# Designing a minibinder for the competence protein from Bacillales

## The site and the starting design

The target is a competence protein from Bacillales, possibly one domain of it, and the binder is a 68-residue minibinder. The site asks for two kinds of chemistry at once. Nonpolar and aromatic side chains sit close to acidic, basic and amide ones, so a binder must cover the greasy parts without leaving the polar parts unpaired. Everything below, structures and rankings alike, was computed; no assay has tested whether any of these designs binds.

Target sequence: MMIRRKYVMNKETVAMMEHYDSNGAEQAMVVEGENTFLVAQPRLEILNHTLNHFGLDLDGGLAGAKSVLGGKYRLPVCINAQLGMVWFSSRSFRLVGGVWFSYIHVHDLEEMNEKETLVHTDYGHCLPVSLSKNQLIFKRDQASYLHTTFHERSLGKKNFYYEPGSGSTFCKEPGELHYRVKRKEE

Starting design: MRLSDLTDPQRFPDGDLSAYVGRMTDEAGREITALVAVDEDGEPLVATPLRPDSDIPAFVRHAFEEAR

The predicted pose of the binder on its target:
């Protein structure tokens, strides 16, 4: 089995799990597209290199998530909103354990029991995790909100805030999901 | 998301922590429901948006688990 020496996450990267070789050295088991392979790097090292590749670092990514969600620990991280690369885990990315997921590839959540969920991902993978279905929904919803927020910021349009003297801004009515002026790019 | 963003929040205490569920207007101007768990000083420890079908009691428990 060939083990990759380096890896940069991309929009097809679905999940990463820890793996330990026969000497106890930490490696990453990476799910990308339809494939699964080992990388001779810890997942945190892969994440840091990927963030640097996109002009970021982990502290900045977590600060960005905090600015949107509030909170302190176990925050998702947006690597690149345009590519849909927003990652979450049940634990801090600085701690061992858990399965790391790209939120956009999490297709469905199947409750196995009160403490375990089978995660169905794009490309047909099924990954068991030691989290309840509601915990995974909780974490995925955080990641989804982070993605939507940064994606909308990256569009460069200001349909959602007021500038004095520039014109009017439209606000959502209570209970509605949409604003009347949001759709403008045809 | 912070406690001060919420309108008429409902409080769910657990010891020295509290979770609040209420309405807010997000950065994009969307009105959403959110859960914010805070410490004794009101600092946000865990927060998430809620959907109309979210299991609020379960989400409150998970917020406290993450905050501890």
């Amino acid at each position: 089995m060939m083990i990759r020496r380096k890896y940069v996450m991309n929009k097809e990267t679905v999940a990463m799990m820890e793996h330990y070789d026969s000497n106890g050295a930490e490696q990453a088991m990476v799910v990308e597209g339809e494939n699964t392979f080992l990388v001779a790097q810890p997942r945190l090292e892969i994440l840091n290199h990927t963030l640097n590749h996109f002009g970021l670092d982990l502290d900045g990514g977590l600060a960005g998530a905090k600015s949107v969600l509030g909170g302190k620990y176990r925050l998702p991280v947006c690597i690149n909103a345009q590519l849909g690369m927003v990652w979450f885990s049940s634990r801090s990315f600085r701690l061992v354990g858990g399965v790391w997921f790209s939120y956009i590839h999490v297709h469905d959540l199947e409750e196995m029991n009160e403490k375990e969920t089978l995660v169905h991902t794009d490309y047909g993978h099924c990954l068991p995790v030691s989290l309840s279905k509601n915990q995974l929904i909780f974490k995925r919803d955080q990641a989804s909100y982070l993605h939507t927020t940064f994606h909308e910021r990256s569009l460069g349009k200001k349909n959602f805030y007021y500038e004095p003297g520039s014109g009017s801004t439209f606000c959502k009515e209570p209970g509605e999901l949409h604003y009347r002026v949001k759709r403008k790019e045809e | 998301m912070r406690l001060s963003d919420l309108t008429d929040p409902q409080r769910f205490p657990d010891g020295d922590l509290s979770a609040y569920v209420g309405r807010m207007t997000d950065e994009a101007g969307r009105e959403i429901t959110a859960l914010v768990a805070v410490d004794e000083d009101g600092e946000p420890l865990v927060a998430t948006p809620l959907r109309p079908d979210s299991d609020i009691p379960a989400f409150v428990r998970h917020a406290f688990e993450e905050a501890r």

On the target, F138, I137 and Y145 offer nonpolar surface on helices, alongside N134, Q135, D141 and Q142. A loop from G70 to L75 adds two glycines and the basic K72 and R74, and R153 lies farther along. The starting binder met this surface mainly with strand 4 (L45 to P49) and helix 1 (A58 to E66). Its loop residue E27 formed a modelled salt bridge with the target's R153.

## Strand 4, helix 1 and the neighboring loops

The design with V46→S/H62→F ranked higher than the starting sequence. On strand 4, V46 had packed against the target's F138, while S46 made only light contact with G71, F138 and Q142. On helix 1, H62 had rested on N134 and Q135, and F62 kept both and added F138. An aromatic, nonpolar side chain probably suits F138 better than histidine, but the two substitutions were not separated. Both were carried forward.

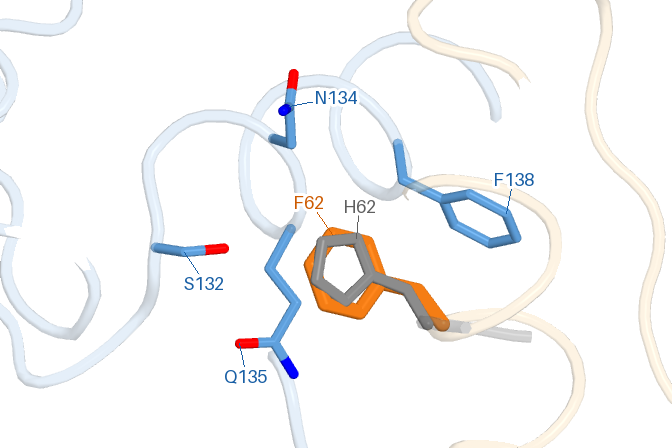
H62→F on the binder, with the old side chain in gray, the new one in orange and target residues S132, N134, Q135 and F138 in blue. In every panel, a dashed line is a polar contact in that particular model; a bond that most other predictions lack is treated as absent in the text.

A28→L/A47→I/E65→D ranked about level with the parent sequence, which stayed in place. L28 packed on the target's T149, where A28 had only brushed E152. At position 47, a backbone hydrogen bond to Q142 gave way to a backbone pairing with L69. D65, like E65, made only light contacts. The whole pose shifted: the binder's R30 gained hydrogen bonds to T148 and T149, while M1 lost its pairing with V68 and its packing on Y145. These gains and losses may have offset each other.

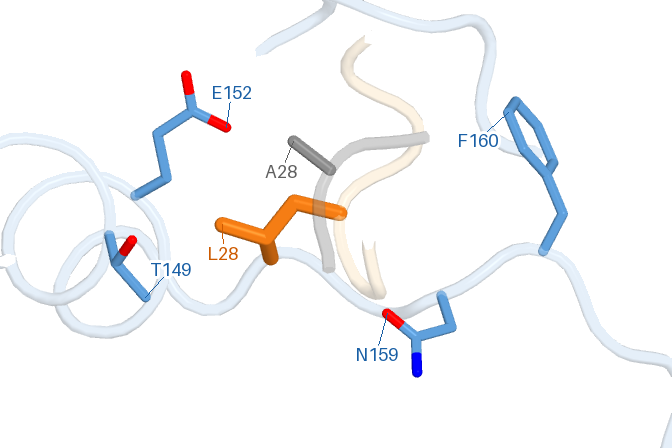
A28→L on the binder, near target residues T149, E152, N159 and F160.

D55→N/E65→D ranked far lower, and the parent sequence was kept. In the parent, loop residue D55 hydrogen-bonded to the target's N134, and E65 lightly touched R74 and Q135. The variant could not be placed reliably on the target, so its new contacts cannot be read. Since E65→D had also been part of the level-ranking design before it, the lost negative charge at 55 is the likelier cause, though this remains unproven.

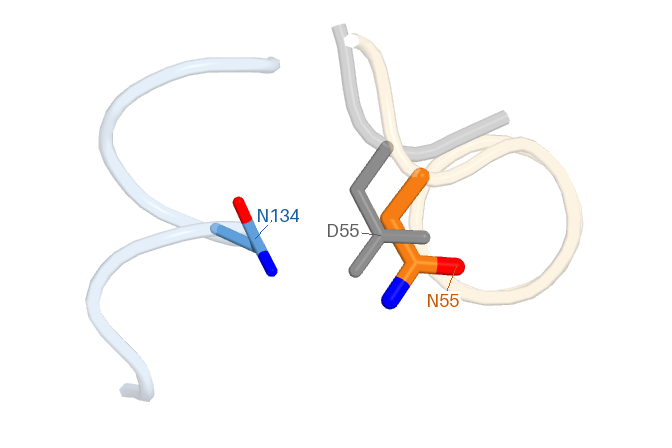
D55→N laid onto the earlier design's pose, near target residue N134.

## Strand 4 beside F138 and L69

T48→V, a single substitution, ranked higher and became part of the parent sequence. T48's side chain had hydrogen-bonded to the backbone of the target's F138 and packed on its ring. V48 gave up that bond but packed on F138, D141 and Q142. The nonpolar valine probably suits the aromatic surface better than threonine with its hydroxyl. Nearby, A47 gained a backbone pairing with L69 and packed on it.

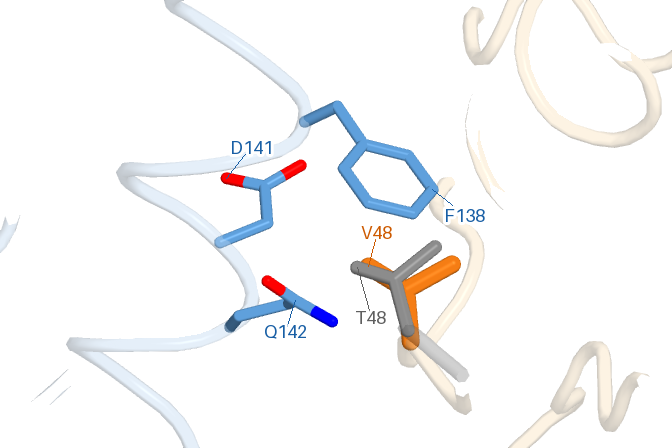
T48→V on the binder, near target residues F138, D141 and Q142.

With A47→V/A58→G, the design ranked lower and was set aside. V47 kept every contact of A47: the backbone pairing with L69, the packing on L69 and the backbone hydrogen bond to Q142. On helix 1, G58 touched N134 as lightly as A58 had. The contacts do not explain the drop, nor show which substitution caused it.

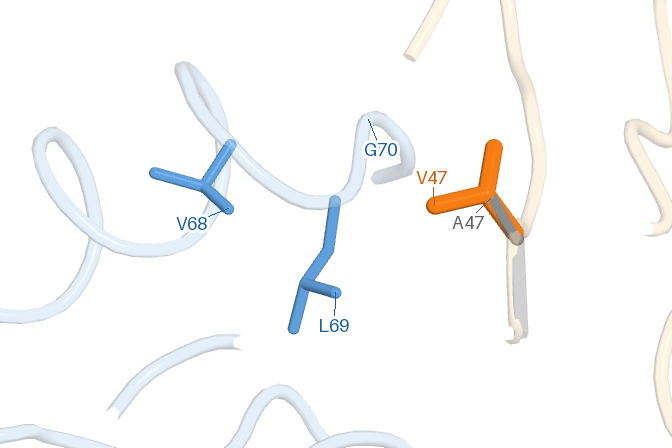
A47→V on the binder, near target residues V68, L69 and G70.

R2→D/S46→A/P49→I ranked far lower, so the parent sequence stood. Residue 2 had no steady target contact before or after. S46 had hydrogen-bonded to the target's Q142, whereas A46 only grazed L69, G70 and G71. P49 had packed on D141 and Y145, and I49 kept only Y145. Alanine has no hydroxyl to hold Q142, which may have contributed, but three substitutions came together.

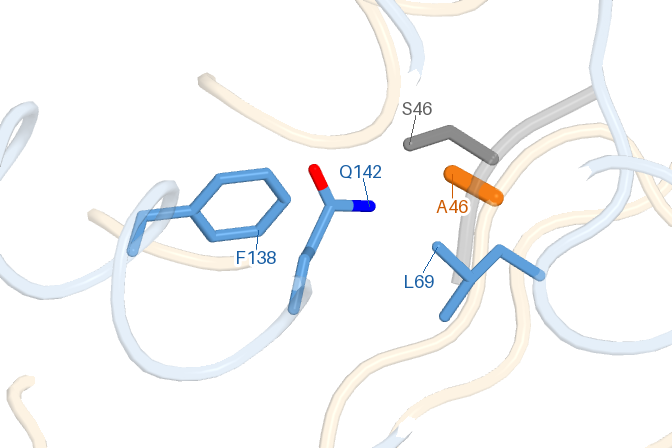
S46→A on the binder, near target residues L69, F138 and Q142.

## The end of helix 1 and the glycine loop

V48→M/E66→Y ranked far lower and was not kept. M48 held F138 but lost the packing on D141 and Q142. E66 had formed salt bridges with the target's basic R74 and K139; Y66 still packed on both, and on F138, but made no polar bond in place of the lost ones. That unreplaced pairing is a plausible cost, though position 48 changed too.

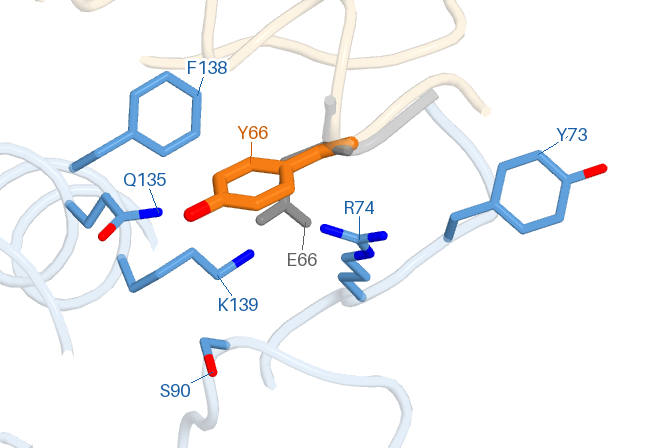
E66→Y on the binder, near target residues Y73, R74, S90, Q135, F138 and K139.

P44→M made little difference to the ranking, and the parent sequence stayed as it was. Loop residue P44 had packed on the target's G70 and paired backbone to backbone with G71. M44 lost that pairing but packed on L69 as well as G70. The larger nonpolar side chain may have made up for the missing hydrogen bond.

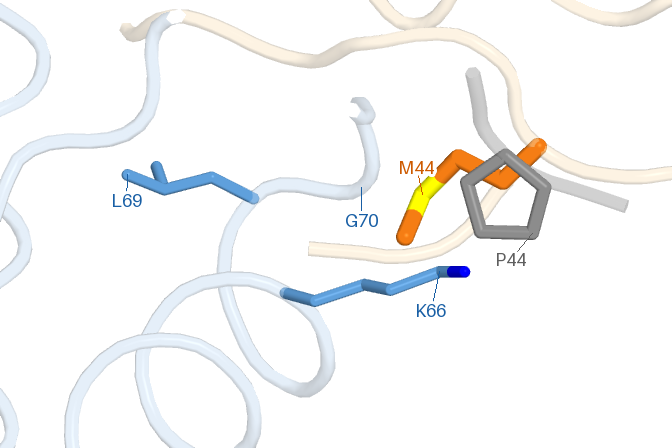
P44→M on the binder, near target residues K66, L69 and G70.

E27→D/A47→S/F59→A ranked lower and went no further. D27 kept the salt bridge with the target's R153. S47 exchanged its packing on L69 for a side-chain hydrogen bond to that residue's backbone, while the binder's own backbone bonds to L69 and Q142 remained. F59 had packed on I137 and F138, but A59 only lightly touched F138. Losing a large aromatic side chain there is the likeliest cost, though it was not tested alone.

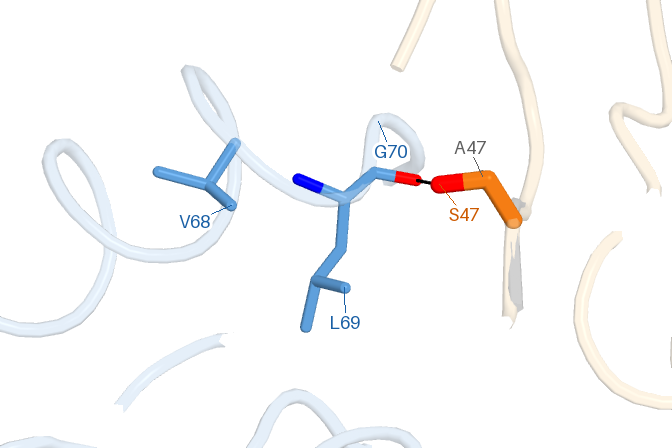
A47→S on the binder, near target residues V68, L69 and G70.

## Helix 1 and its basic neighbors

P49→Q/F59→W/E66→Y ranked far lower, leaving the parent sequence unchanged. In the parent, P49 packed on the target's D141 and Y145, F59 on I137 and F138, and E66 bridged R74 and K139. The variant had no dependable placement, so what the new side chains did is unknown. Glutamine brings polarity to a spot beside Y145 that a nonpolar residue had filled, which may have hurt, but no substitution can be singled out.

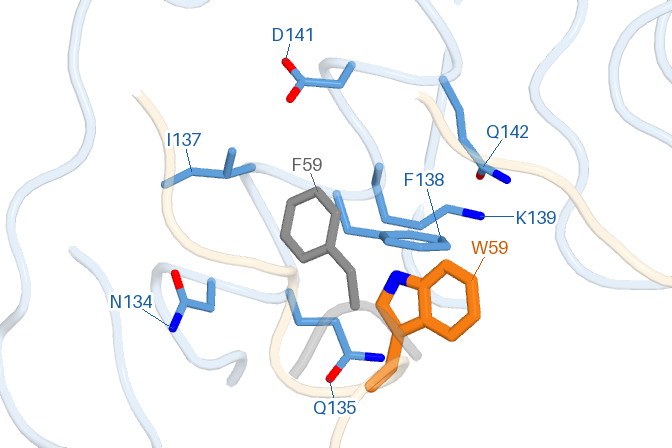
F59→W laid onto the earlier design's pose, near target residues N134, Q135, I137, F138, K139, D141 and Q142.

A47→I/E65→S/E66→F also ranked far lower and was dropped. I47 reproduced all of A47's contacts. E65's backbone had hydrogen-bonded to the target's R74, and S65 had no steady contact. F66 packed on R74 but lost F138 and both salt bridges. Phenylalanine has neither a charge nor a polar group to offer at this position, a likely part of the loss.

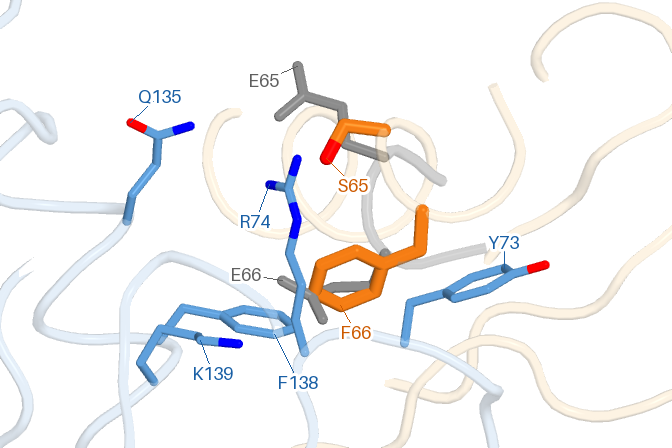
E66→F and E65→S on the binder, near target residues Y73, R74, Q135, F138 and K139.

P44→V left the ranking about where it was, and the parent sequence was retained. V44 still packed on the target's G70 and kept the backbone pairing with G71. With the same contacts and another nonpolar side chain, a near-level result is unsurprising.

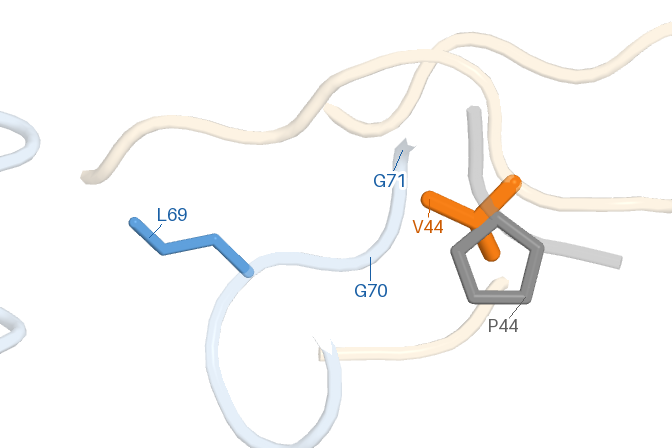
P44→V on the binder, near target residues L69, G70 and G71.

## From the glycine loop to Q142

S46→A/A67→V ranked lower and was not adopted. A46 again lost the hydrogen bond to the target's Q142, keeping only light contact with L69 and G71. V67 brushed Y73 and R74, where A67 had brushed Y73 alone. The missing hydroxyl is a reasonable suspect, but the change at 67 leaves some doubt.

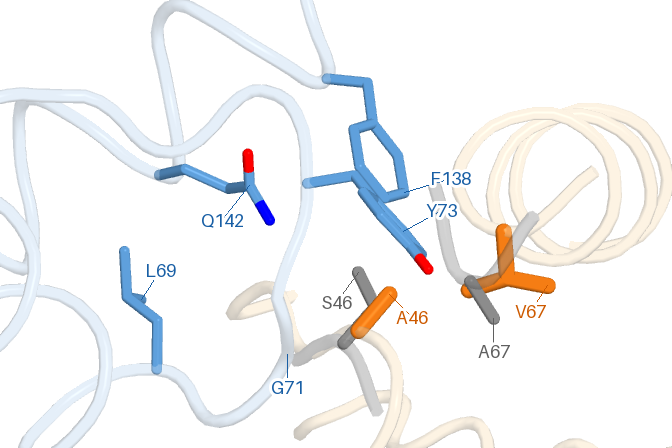
S46→A and A67→V on the binder, near target residues L69, G71, Y73, F138 and Q142.

A47→I/A67→F ranked far lower, and the parent sequence held. I47 matched A47's contacts, and F67, despite its size, touched Y73 no more firmly than A67 had. Elsewhere the binder's M1 lost its pairing with V68, D26 its packing on Y145, and E66 its packing on F138. The contacts at the two changed positions do not explain so large a fall.

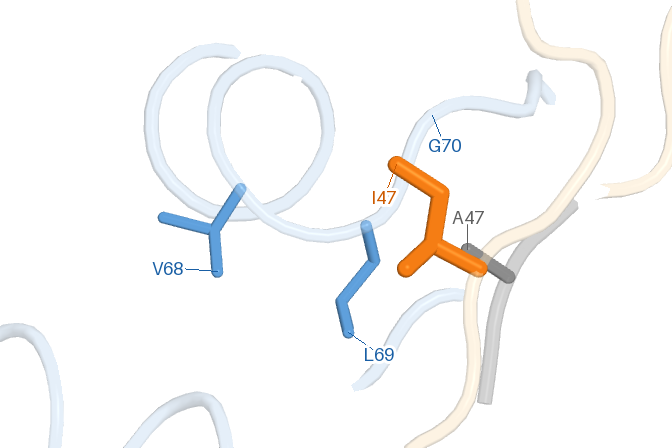
A47→I on the binder, near target residues V68, L69 and G70.

A47→S/P49→I/E66→Q ranked higher and was carried forward. S47 again added a side-chain hydrogen bond to the backbone of the target's L69, and I49 packed on D141 and Y145 as P49 had. Q66 gave up the salt bridges with R74 and K139, but its side chain hydrogen-bonded to the backbones of Y73 and R74, its own backbone paired with K72 and Y73, and it also bonded to Q142. An uncharged polar side chain seems able to replace the salt bridges when it finds bonds of its own. The three substitutions share the credit.

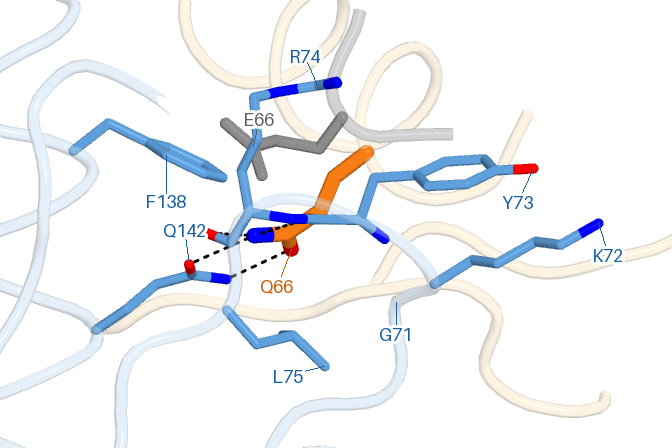
E66→Q on the binder, near target residues G71, K72, Y73, R74, L75, F138 and Q142.

## The best design and what this target wants

That last design was the best of all, and ranked far higher than the starting one.

Final design: MRLSDLTDPQRFPDGDLSAYVGRMTDEAGREITALVAVDEDGEPLSSVILRPDSDIPAFVRFAFEQAR

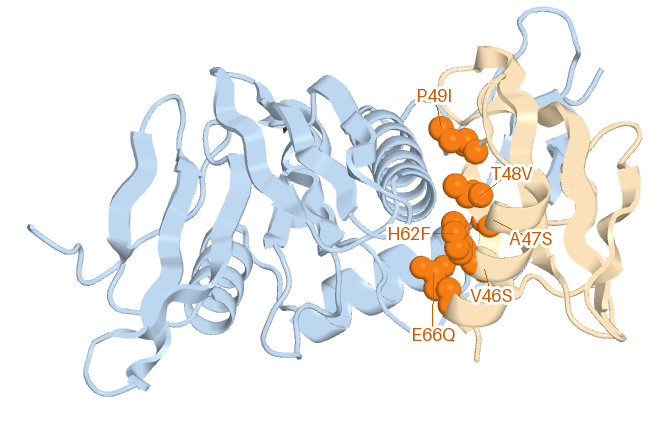
The whole final complex, with the target in pale blue, the binder in pale orange and the side chains that differ from the start as orange spheres.

The predictions favor a nonpolar cover over the target's F138, built from V48, F59, F62 and A63. Valine at 48 has the clearest support, because it was tested alone. Phenylalanine at 59 and 62 fits the same picture, but each was tested only alongside other changes.

Around that cover, polar groups need partners. Position 66 favors a side chain that can bond to the loop around Y73 and R74: glutamate served, and glutamine came with a higher ranking. Tyrosine and phenylalanine there appeared only in designs that ranked far lower, always with other substitutions. Aspartate at 55, facing N134, is best left alone. Serine at 46 is the safer choice, since both designs with alanine there ranked lower, although S46 makes no firm contact in the final model.

Other positions are less settled. At 47, serine appeared in one lower-ranking and one higher-ranking design, while valine and isoleucine never came with a gain. At 49, isoleucine also had mixed results, and glutamine appeared only in a design that could not be placed. Position 44 tolerated proline, methionine and valine. E27 and R51 pair with the target's R153 and D141, so keeping those charges is sensible, though neither has been tested alone.